# Reading an antibody interface on an Mth938-like domain, edit by edit

An arginine, followed in its helix by a glutamate and a lysine, is the landmark of this site on an Mth938-like domain-containing protein. Nearby loops offer aspartates, asparagines and exposed backbone to the binder, an antibody Fv.

Target sequence: MAWEAGQGHYPYQATIDAYGDGGFRFAEMSHRGSLICLPSGMYAWHVEAAGDVTLVSLARVIESADNIDVLLIGMGPDIAAIPPEIRATLREKGVIVEAVSTGSAIRTYNVLLAENRAVGAALISVEKAR

Starting Fv: VH: QVQLQQSGADLVRPGASVKLSCTASGFDLTKLMIHWVKQRPEQGLEWIGRIYAQKGGTKYAPKFQDKATLTADTSSNTAYLQLSSLTSEDTAVYYCGRKSKGISWGQGTTLTVSS VL: DIVMTQSQKLMSTSVGDRVSITCKASQIVNEMVAWYQQKPGQSPKPLIYLASTRHTGVPDRFTGSGSGTDFTLTINNVQSDDLADYFCLQSFSVPMTFGAGTKLELK

The two are predicted to dock like this:
């Protein structure tokens, strides 16, 4: 994934095995940058900061709303507020949004995915794992 | 816009197997997560399981783990529920459903297991 | 498994009444509860998803409320077309589980 800079797509959903150093490790691969995780696969995400989390930057997630019940948004090293219209739009499509730190989002995402739940994640990369 | 068309009523003998179909129209099955439920008059609705056709991932309720098999044929845009070793307890209406905000169900297939 | 309990199996009502149908989860399910209406010979029709959001085309006399474990479907100004079975569904935990249903009939 990191070798396919900027536009990477891994066609299977995977748990996140490690994070930090500006990236994520999954499916025995390393990816630099932020990450979207959906039933359709793992995608590079160009968002680098909490302020860039918008309906536009989440378009790929919104397209998959019918296949997830819960979206975990990892807002970076600490939690941050998301625009209310994001929560409202996804709720109208039947998706509960949880916006937390990237580390917390990963932990919840991994548990739910291992339980074969309909879960997605949008994860802002961080330098240091917590 | 997405419609789930289920196969017609079926009458089968005890001990046999049956395969019920659920065809998606208006959407690509590889983008759907299909749920299956069983309804008997006095026992209500029971969730059998779900399948995500693109990934082939299945999850079953424990009660149905040895009774039901979920499969999908993406080329015909059809999901299947196979029921094995049929008994009179399998006489029910079976629904397939997909999430569209909440879950929306097909029209149902009546299965009668009779000697 | 999470048990969804609808304590009233049958409710008698009159056209114009306000009725409330309850559903209680044995564990926290947050807001991941849906309500369905079913008439004889028909598939379940979605009414409410995420505890309180009306499905497309559902009249506003149907309202859902609750979170956590206690959920209510309220029907204001009951119409004869509203006479049906009503049941809840939790989608928080696998296996998804349904309430046993509440039948609404004319008094």
């Amino acid at each position: 994934m990191a070798w396919e800079a900027g536009q990477g797509h891994y066609p299977y959903q995977a748990t996140i095995d490690a994070y930090g150093d500006g990236g994520f490790r999954f499916a025995e691969m390393s990816h630099r940058g932020s990450l979207i995780c959906l039933p359709s696969g793992m995608y590079a995400w160009h968002v680098e900061a909490a302020g860039d989390v918008t309906l536009v930057s989440l378009a790929r997630v919104i397209e998959s709303a019918d296949n997830i019940d819960v979206l975990l948004i990892g807002m970076g090293p600490d939690i941050a507020a998301i625009p209310p219209e994001i929560r409202a739009t996804l709720r109208e499509k039947g998706v509960i949004v949880e916006a937390v730190s990237t580390g917390s989002a990963i932990r919840t995402y991994n548990v739910l995915l291992a339980e074969n739940r309909a879960v997605g994640a949008a994860l802002i990369s961080v330098e240091k794992a917590r | 816009q997405v419609q789930l068309q289920q196969s017609g009523a079926d009458l089968v003998r005890p001990g046999a197997s049956v395969k019920l179909s659920c065809t998606a129209s208006g959407f690509d099955l590889t983008k759907l997560m299909i749920h299956w439920v069983k309804q008997r008059p006095e026992q209500g609705l029971e969730w059998i399981g779900r399948i995500y056709a693109q990934k082939g991932g299945t999850k079953y309720a424990p009660k149905f783990q040895d009774k039901a098999t979920l499969t999908a044929d993406t080329s015909s845009n059809t999901a299947y529920l196979q029921l094995s070793s049929l008994t009179s307890e399998d006489t029910a209406v079976y629904y397939c459903g997909r999430k569209s905000k909440g879950i929306s169900w097909g029209q149902g297939t009546t299965l009668t297991v009779s000697s | 498994d999470i048990v969804m309990t609808q304590s009233q199996k049958l409710m008698s009502t009159s056209v114009g009444d306000r009725v409330s149908i309850t559903c209680k989860a044995s564990q926290i399910v947050n807001e991941m509860v849906a309500w369905y209406q079913q008439k004889p010979g028909q598939s379940p029709k979605p009414l409410i998803y995420l505890a309180s959001t009306r499905h497309t085309g559902v009249p506003d006399r149907f309202t859902g409320s609750g979170s956590g474990t206690d959920f209510t479907l309220t029907i204001n100004n009951v119409q004869s077309d509203d006479l049906a079975d009503y049941f809840c569904l939790q989608s928080f935990s696998v296996p998804m589980t349904f309430g046993a249903g509440t039948k609404l009939e004319l008094k």

Every structure and change in binding described here was computed, and none was measured. Numbering runs sequentially along each chain, without an antibody numbering scheme. Antibody residues are labelled heavy or light, and their contact partners all belong to the target. Each trial was built on and compared with the incumbent, the best design up to that point.

## Trial 1: heavy M33W + heavy Q54G

Heavy Met33, in CDR-H1, hydrogen-bonded through its backbone to Asn67, while heavy Gln54, in CDR-H2, grazed Ser40. The edits were predicted to be tolerated, without advantage, and were not kept.

Tryptophan preserved the backbone bond and added packing on Asn67. Glycine made no steady contact, and light Met32 lost Val70, so gains and losses may have cancelled.

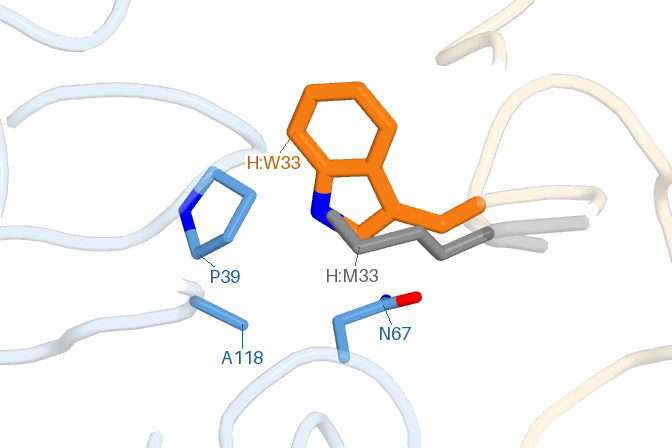
Heavy M33W is shown near Pro39, Asn67 and Ala118, with the old side chain gray, the new one orange and target residues blue. In every panel, a dashed line is a polar contact in that particular model; the discussion ignores those that don't recur across predictions.

## Trial 2: light L50D + light S93D

Light Leu50, in CDR-L2, packed against Arg91, Gly94 and Ile96 and made a backbone hydrogen bond to Arg91. Light Ser93, in CDR-L3, brushed Arg117. The variant was predicted to bind far worse.

The model could not place it reliably. Although both aspartates were near arginines, burying a charge against Gly94 and Ile96 would plausibly be costly.

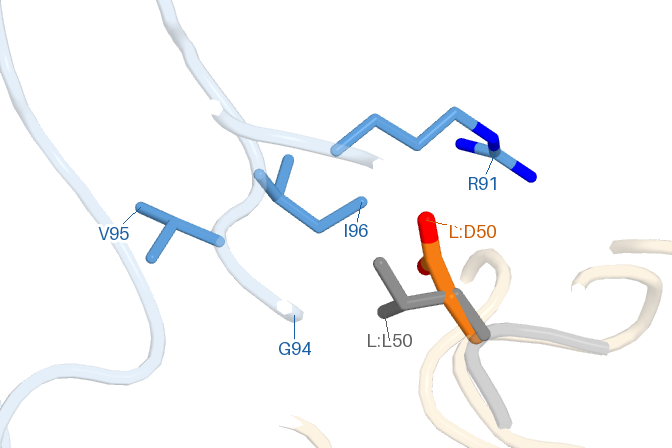
Light L50D is overlaid on the earlier pose beside Arg91, Gly94, Val95 and Ile96.

## Trial 3: heavy K99H + light L50V

Heavy Lys99, in CDR-H3, hydrogen-bonded to the backbones of Ala65, Ile68, Lys93 and Gly94 and packed on Asp66, Asp69 and Gly94. Light Leu50 lay against Arg91, Gly94 and Ile96. Changing both was expected to hurt severely.

No dependable complex emerged. Histidine probably lacked the reach and charge with which lysine engages clustered carbonyls, though the shorter valine may also have contributed.

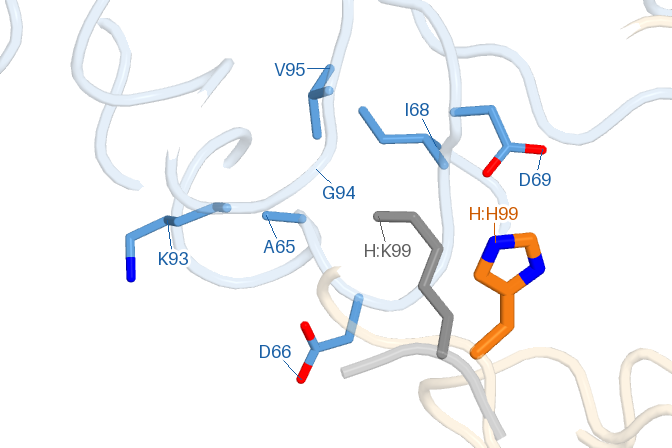
Heavy K99H is superimposed on the earlier pose among Ala65, Asp66, Ile68, Asp69, Lys93 and Gly94.

## Trial 4: heavy S100Y + light M32L

Heavy Ser100, in CDR-H3, skimmed Asp66, and light Met32, in CDR-L1, rested on Asp69, Val70 and Ile96. This pair came out behind in the prediction.

Tyrosine gained no real contact, and leucine lost Val70. Heavy Lys99 and Lys101 both gave up contacts with Lys93, suggesting that the bulky ring between them unsettled the loop.

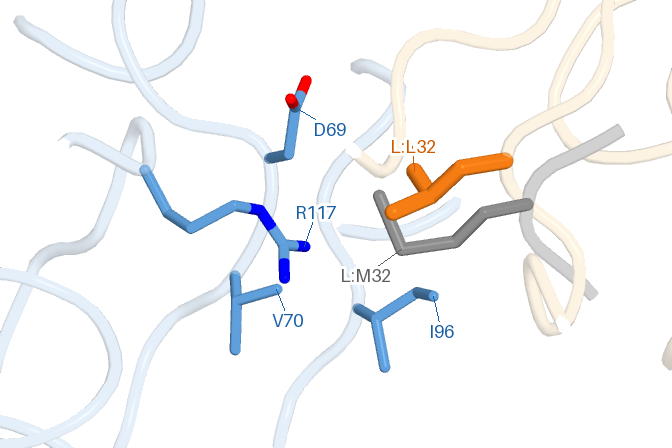
Light M32L is drawn with Asp69, Val70, Ile96 and Arg117.

## Trial 5: heavy M33W + light T53D

Heavy Met33 had its backbone bond to Asn67, and light Thr53, in CDR-L2, only just reached Arg91. The variant was predicted to bind better and became the incumbent, carrying both edits forward.

Aspartate packed on Arg91 and formed a salt bridge with it. Tryptophan merely brushed Asn67 and Ala118, heavy Leu32 gained packing on Asp66, and light Met32 lost Val70. The charge pair was the likeliest benefit, although it was never tested alone.

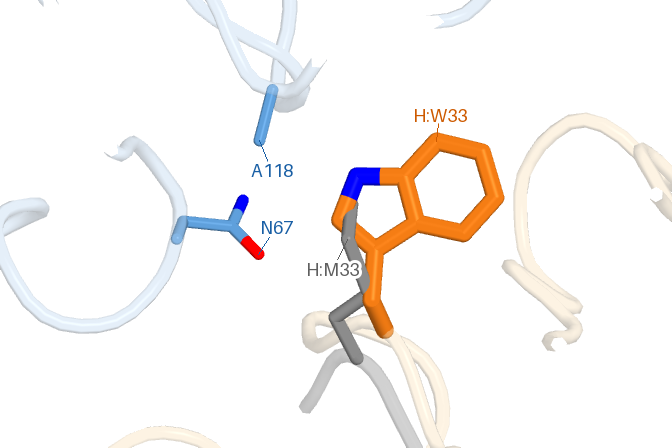
Heavy M33W appears beside Asn67 and Ala118.

## Trial 6: heavy Y52F + heavy Q54G

In CDR-H2, heavy Tyr52 packed on Pro39 and hydrogen-bonded to its backbone, while heavy Gln54 grazed Pro11. The pair came out ahead in the prediction, and both edits entered the incumbent.

Phenylalanine gave up the hydrogen bond but spread across Pro39, Ser40 and Asn67, and heavy Trp33 gained a bond to the Asn67 backbone. Light Asp53 lost its packing on Arg91. Removing the hydroxyl may have let the ring settle, perhaps helped by the flexible glycine, which had no steady contact itself.

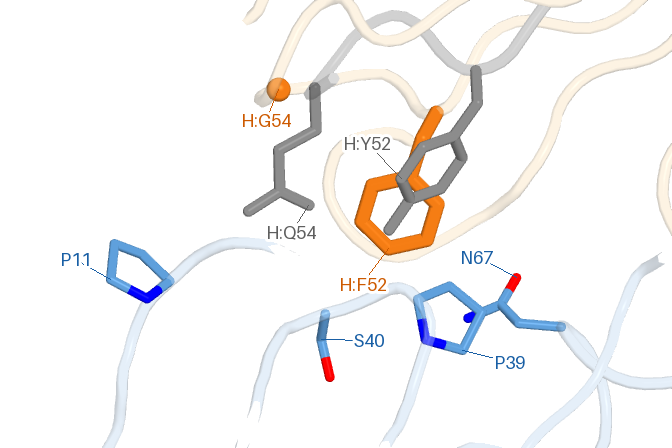
Heavy Y52F and Q54G are shown with Pro11, Pro39, Ser40 and Asn67.

## Trial 7: heavy L32I + light L50I

Heavy Leu32, in CDR-H1, lightly touched Asp66 and Asn67; light Leu50 covered Arg91, Gly94 and Ile96. Predicted binding hardly moved, and the incumbent stayed.

Light Ile50 reproduced leucine's contacts, consistent with a patch that accepts nonpolar side chains of this size. Heavy Ile32 packed on Asp66, light Ser52 bonded to Arg91, and heavy Lys99 traded its Lys93 bond for a salt bridge with Asp69.

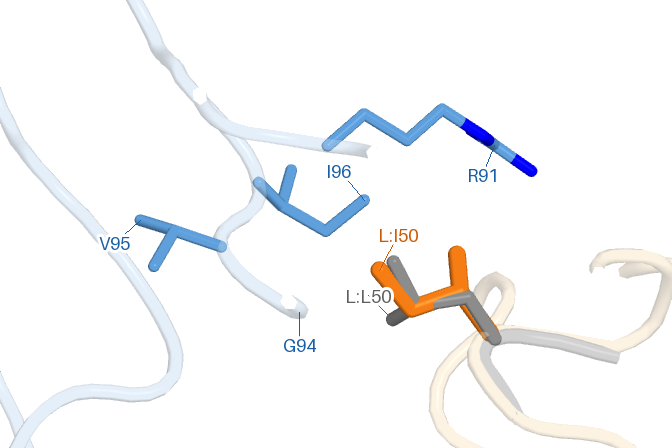
Light L50I is pictured against Arg91, Gly94, Val95 and Ile96.

## Trial 8: heavy L32G + light Y49V

Heavy Leu32 was again in slight contact with Asp66 and Asn67. Light Tyr49, a framework residue, packed on Glu92 and Gly94 and hydrogen-bonded to the Glu92 backbone. The edits were predicted to be highly damaging.

Valine made no steady contact, and glycine only grazed Asn67. Heavy Lys99 paired with Asp69 but lost Ala65, Asp66 and Ile68. Either the missing ring or a looser CDR-H1 could have disturbed it.

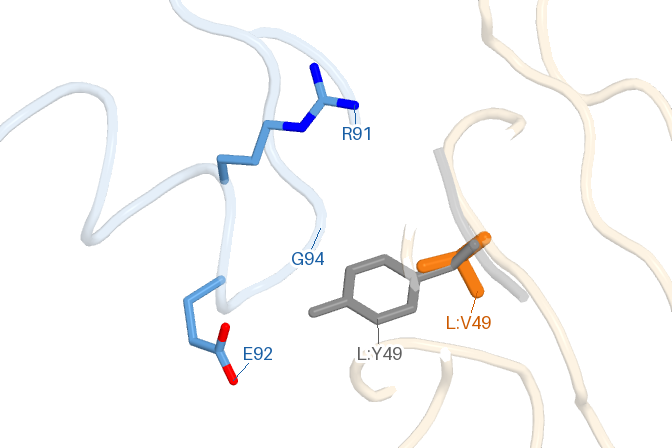
Light Y49V is shown facing Arg91, Glu92 and Gly94.

## Trial 9: heavy K55S + heavy K99W

Heavy Lys55, in CDR-H2, hydrogen-bonded to the Pro11 backbone, and heavy Lys99 to the backbone around Ala65 and Gly94. The prediction put this variant far behind.

Its placement on the target was uncertain. As in trial 3, a ring had replaced heavy Lys99, suggesting a need for a slender, charged donor, though each time another edit was present.

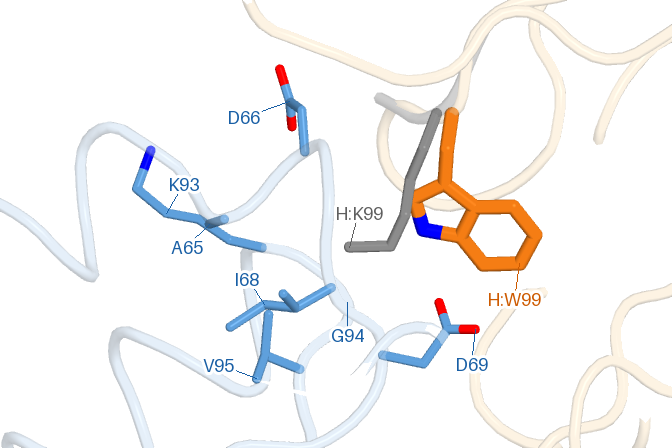
Heavy K99W is laid over the earlier pose near Ala65, Asp66, Ile68, Asp69, Lys93 and Gly94.

## Trial 10: heavy F52Y + heavy S100D

Heavy Phe52 packed on Pro39, Ser40 and Asn67, and heavy Ser100 skimmed Asp66. The variant was predicted to bind worse.

The restored tyrosine packed only on Pro39, which fit trial 6. The new aspartate brushed Asp66 and may have been repelled by it, while heavy Lys99 exchanged its Lys93 bond for a salt bridge with Asp69.

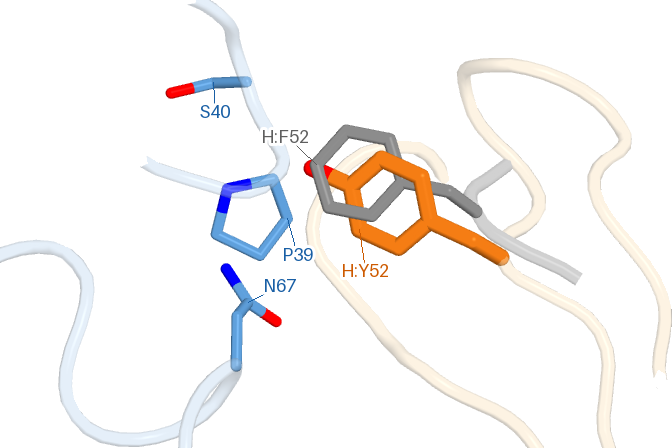
Heavy F52Y is drawn next to Pro39, Ser40 and Asn67.

## Trial 11: heavy W33N + heavy K101N

Heavy Trp33 packed on Pro39 and Asn67 and hydrogen-bonded to the latter. Heavy Lys101, in CDR-H3, formed a salt bridge with Glu92. Together the edits were expected to hurt badly.

The model found no convincing arrangement. Short, neutral asparagine could presumably replace neither the broad packing surface nor the charge, and the two losses could not be separated.

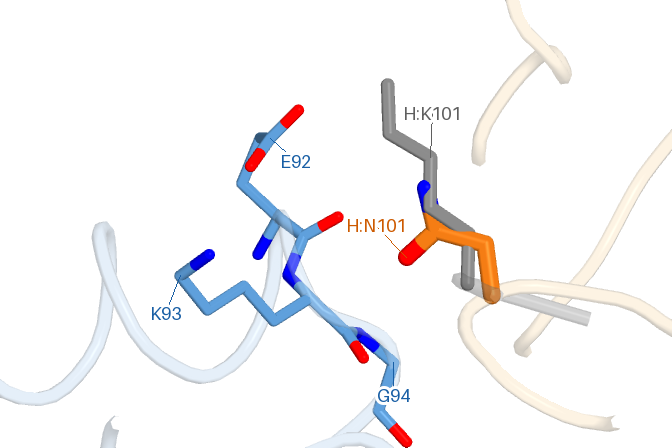
Heavy K101N is placed on the earlier pose beside Glu92, Lys93 and Gly94.

## Trial 12: heavy R50L + light S52A

Heavy Arg50, in CDR-H2, hydrogen-bonded to the Asn116 backbone; light Ser52, in CDR-L2, grazed Arg91. The prediction left this pair behind the incumbent.

Leucine barely reached Asn116, and alanine had no steady partner. Heavy Trp33 gained packing on Asn116, Arg117 and Ala118, but heavy Phe52 lost Asn67, heavy Lys59 lost its Asn116 packing and light Met32 lost Asp69. The new packing apparently could not compensate for these losses and the missing hydrogen bond.

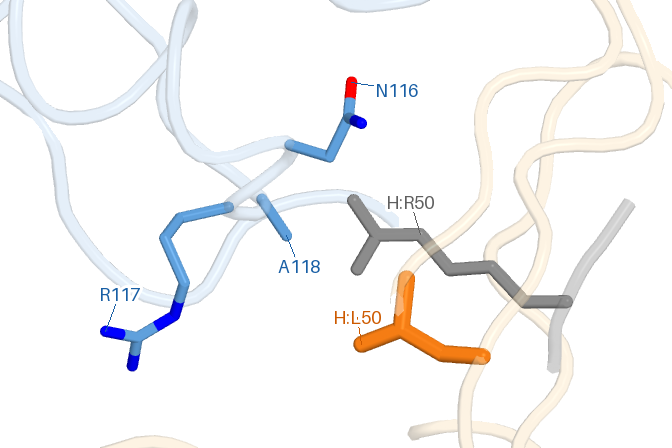
Heavy R50L is shown with Asn116, Arg117 and Ala118.

## Trial 13: heavy K55I + light Y49Q

Heavy Lys55 bonded to the Pro11 backbone, and light Tyr49 lay on Glu92 and Gly94. This combination was predicted to bind much worse.

Isoleucine packed on Tyr12, but glutamine only skimmed the stretch from Arg91 to Gly94. Heavy Lys99 paired with Asp69 while losing its Ala65 and Lys93 bonds and its Gly94 packing. The echo of trial 8 suggested that the tyrosine helped hold this region together.

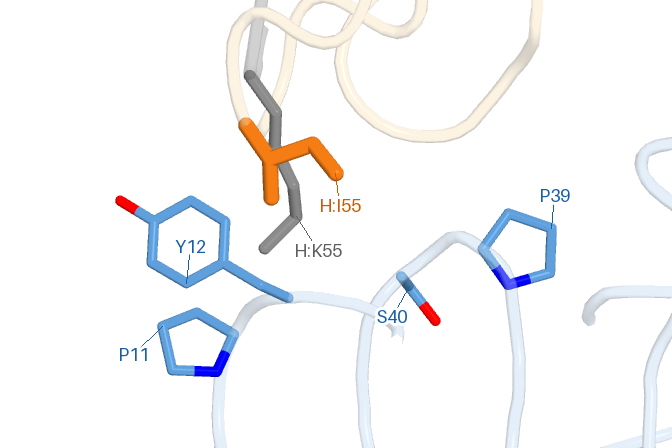
Heavy K55I appears near Pro11, Tyr12, Pro39 and Ser40.

## Trial 14: heavy G57V + light S91T

Heavy Gly57, in CDR-H2, had no steady partner, and light Ser91, in CDR-L3, brushed Asp69 and Arg117. The edits were predicted to be advantageous, and both joined the incumbent.

Valine packed on Tyr12, while threonine only grazed Asp69. Adding nonpolar surface against the aromatic ring, with heavy Lys55 left in place, was the more evident explanation, though threonine may have contributed.

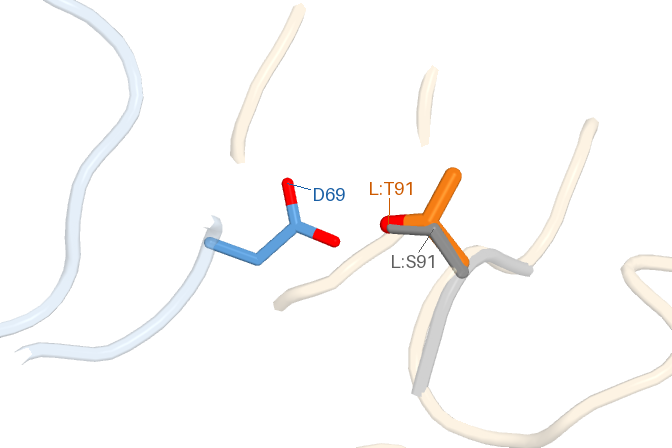
Light S91T is pictured beside Asp69.

## Trial 15: heavy R98M + light S93W

Heavy Arg98, in CDR-H3, formed a salt bridge with Asp66, and light Ser93 brushed Arg117. The variant came out far behind in the prediction.

Neither replacement made a steady contact, and packing on Pro39, Ser40 and Val70 was lost elsewhere. Leaving Asp66 without its positive partner was a likely cost, possibly compounded by tryptophan's bulk.

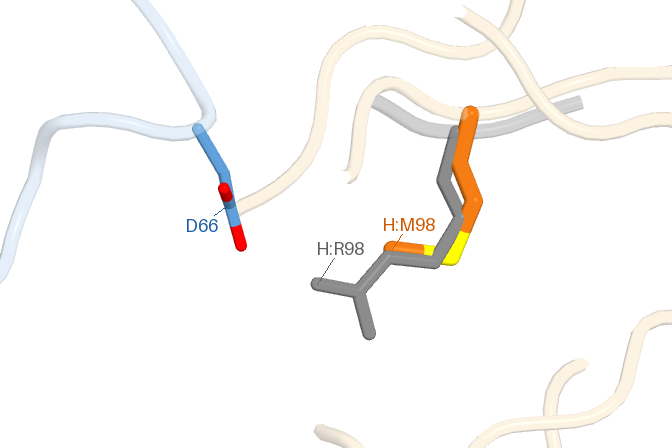
Heavy R98M is shown opposite Asp66.

## Trial 16: light M32L + light F92Y

Light Met32 packed on Asp69 and Val70. Light Phe92, in CDR-L3, packed on Arg117 and bonded to it through the backbone. The changes were predicted to be neutral and were not adopted.

Leucine swapped Val70 for Ile96, tyrosine kept phenylalanine's contacts, and heavy Lys55 gained a bond to the Ser40 backbone. Leucine's acceptance here hinted that heavy S100Y caused the setback in trial 4, although the backgrounds differed.

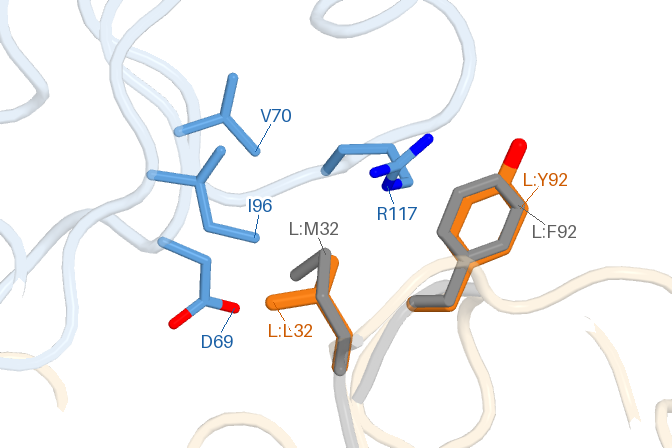
Light M32L and F92Y are drawn with Asp69, Val70, Ile96 and Arg117.

## Trial 17: heavy L32Y + heavy W33I

Heavy Leu32 grazed Asp66 and Asn67, while heavy Trp33 packed on Pro39 and both packed on and bonded to Asn67. The variant came out level in the prediction, leaving the incumbent unchanged.

Isoleucine kept the backbone bond and packing at Asn67 but lost tryptophan's other contacts, and heavy Phe52 lost Asn67. Tyrosine's packing on Asp66 and a new bond from heavy Lys55 to the Ser40 backbone may have compensated.

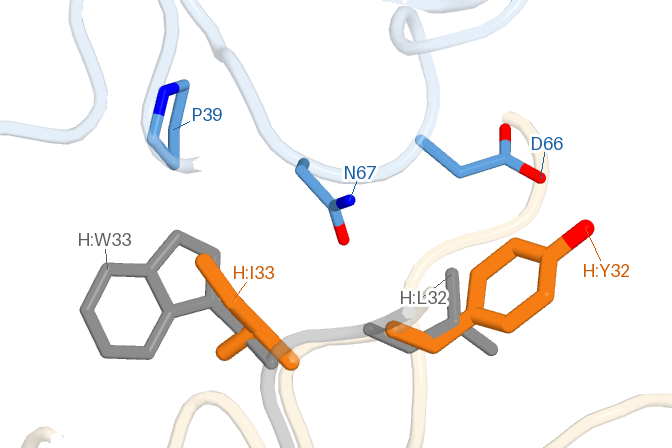
Heavy W33I and L32Y are shown near Pro39, Asp66 and Asn67.

## The best design

The best design came from trial 14 and carried heavy M33W + Y52F + Q54G + G57V and light T53D + S91T. It was predicted to bind far better than the start, with a confidently modelled interface.

Final Fv: VH: QVQLQQSGADLVRPGASVKLSCTASGFDLTKLWIHWVKQRPEQGLEWIGRIFAGKGVTKYAPKFQDKATLTADTSSNTAYLQLSSLTSEDTAVYYCGRKSKGISWGQGTTLTVSS VL: DIVMTQSQKLMSTSVGDRVSITCKASQIVNEMVAWYQQKPGQSPKPLIYLASDRHTGVPDRFTGSGSGTDFTLTINNVQSDDLADYFCLQTFSVPMTFGAGTKLELK

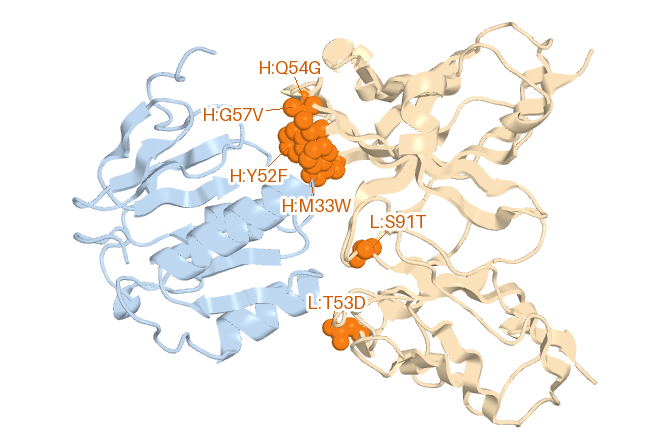
The whole final complex is shown with the target pale blue, the binder pale orange and side chains that differ from the start as orange spheres.

## What this target wants

Edits came in pairs, so these preferences are inferences. The predictions favored a positively charged CDR-H3: heavy Arg98 for Asp66, heavy Lys101 for Glu92, and heavy Lys99 for the backbone of Ala65, Ile68, Lys93 and Gly94. Target Arg91 was best met by acidic light Glu31 and Asp53, with light Tyr49 against Glu92 and Gly94, and leucine or isoleucine at light 50 over Ile96.

On the other loops, the predictions favored heavy Phe52 on Pro39, heavy Val57 on Tyr12, and a sizeable nonpolar residue at heavy 33 beside Asn67. Heavy Arg50 and Lys55 supplied donors to the Asn116 and Pro11 backbones. Methionine or leucine suited light 32, and phenylalanine or tyrosine suited light 92 against Arg117.

They disfavored designs that removed the CDR-H3 charges, replaced light Tyr49 or heavy Arg50, put aspartate or valine at light 50, or exchanged heavy Ser100 for a bulky or acidic residue.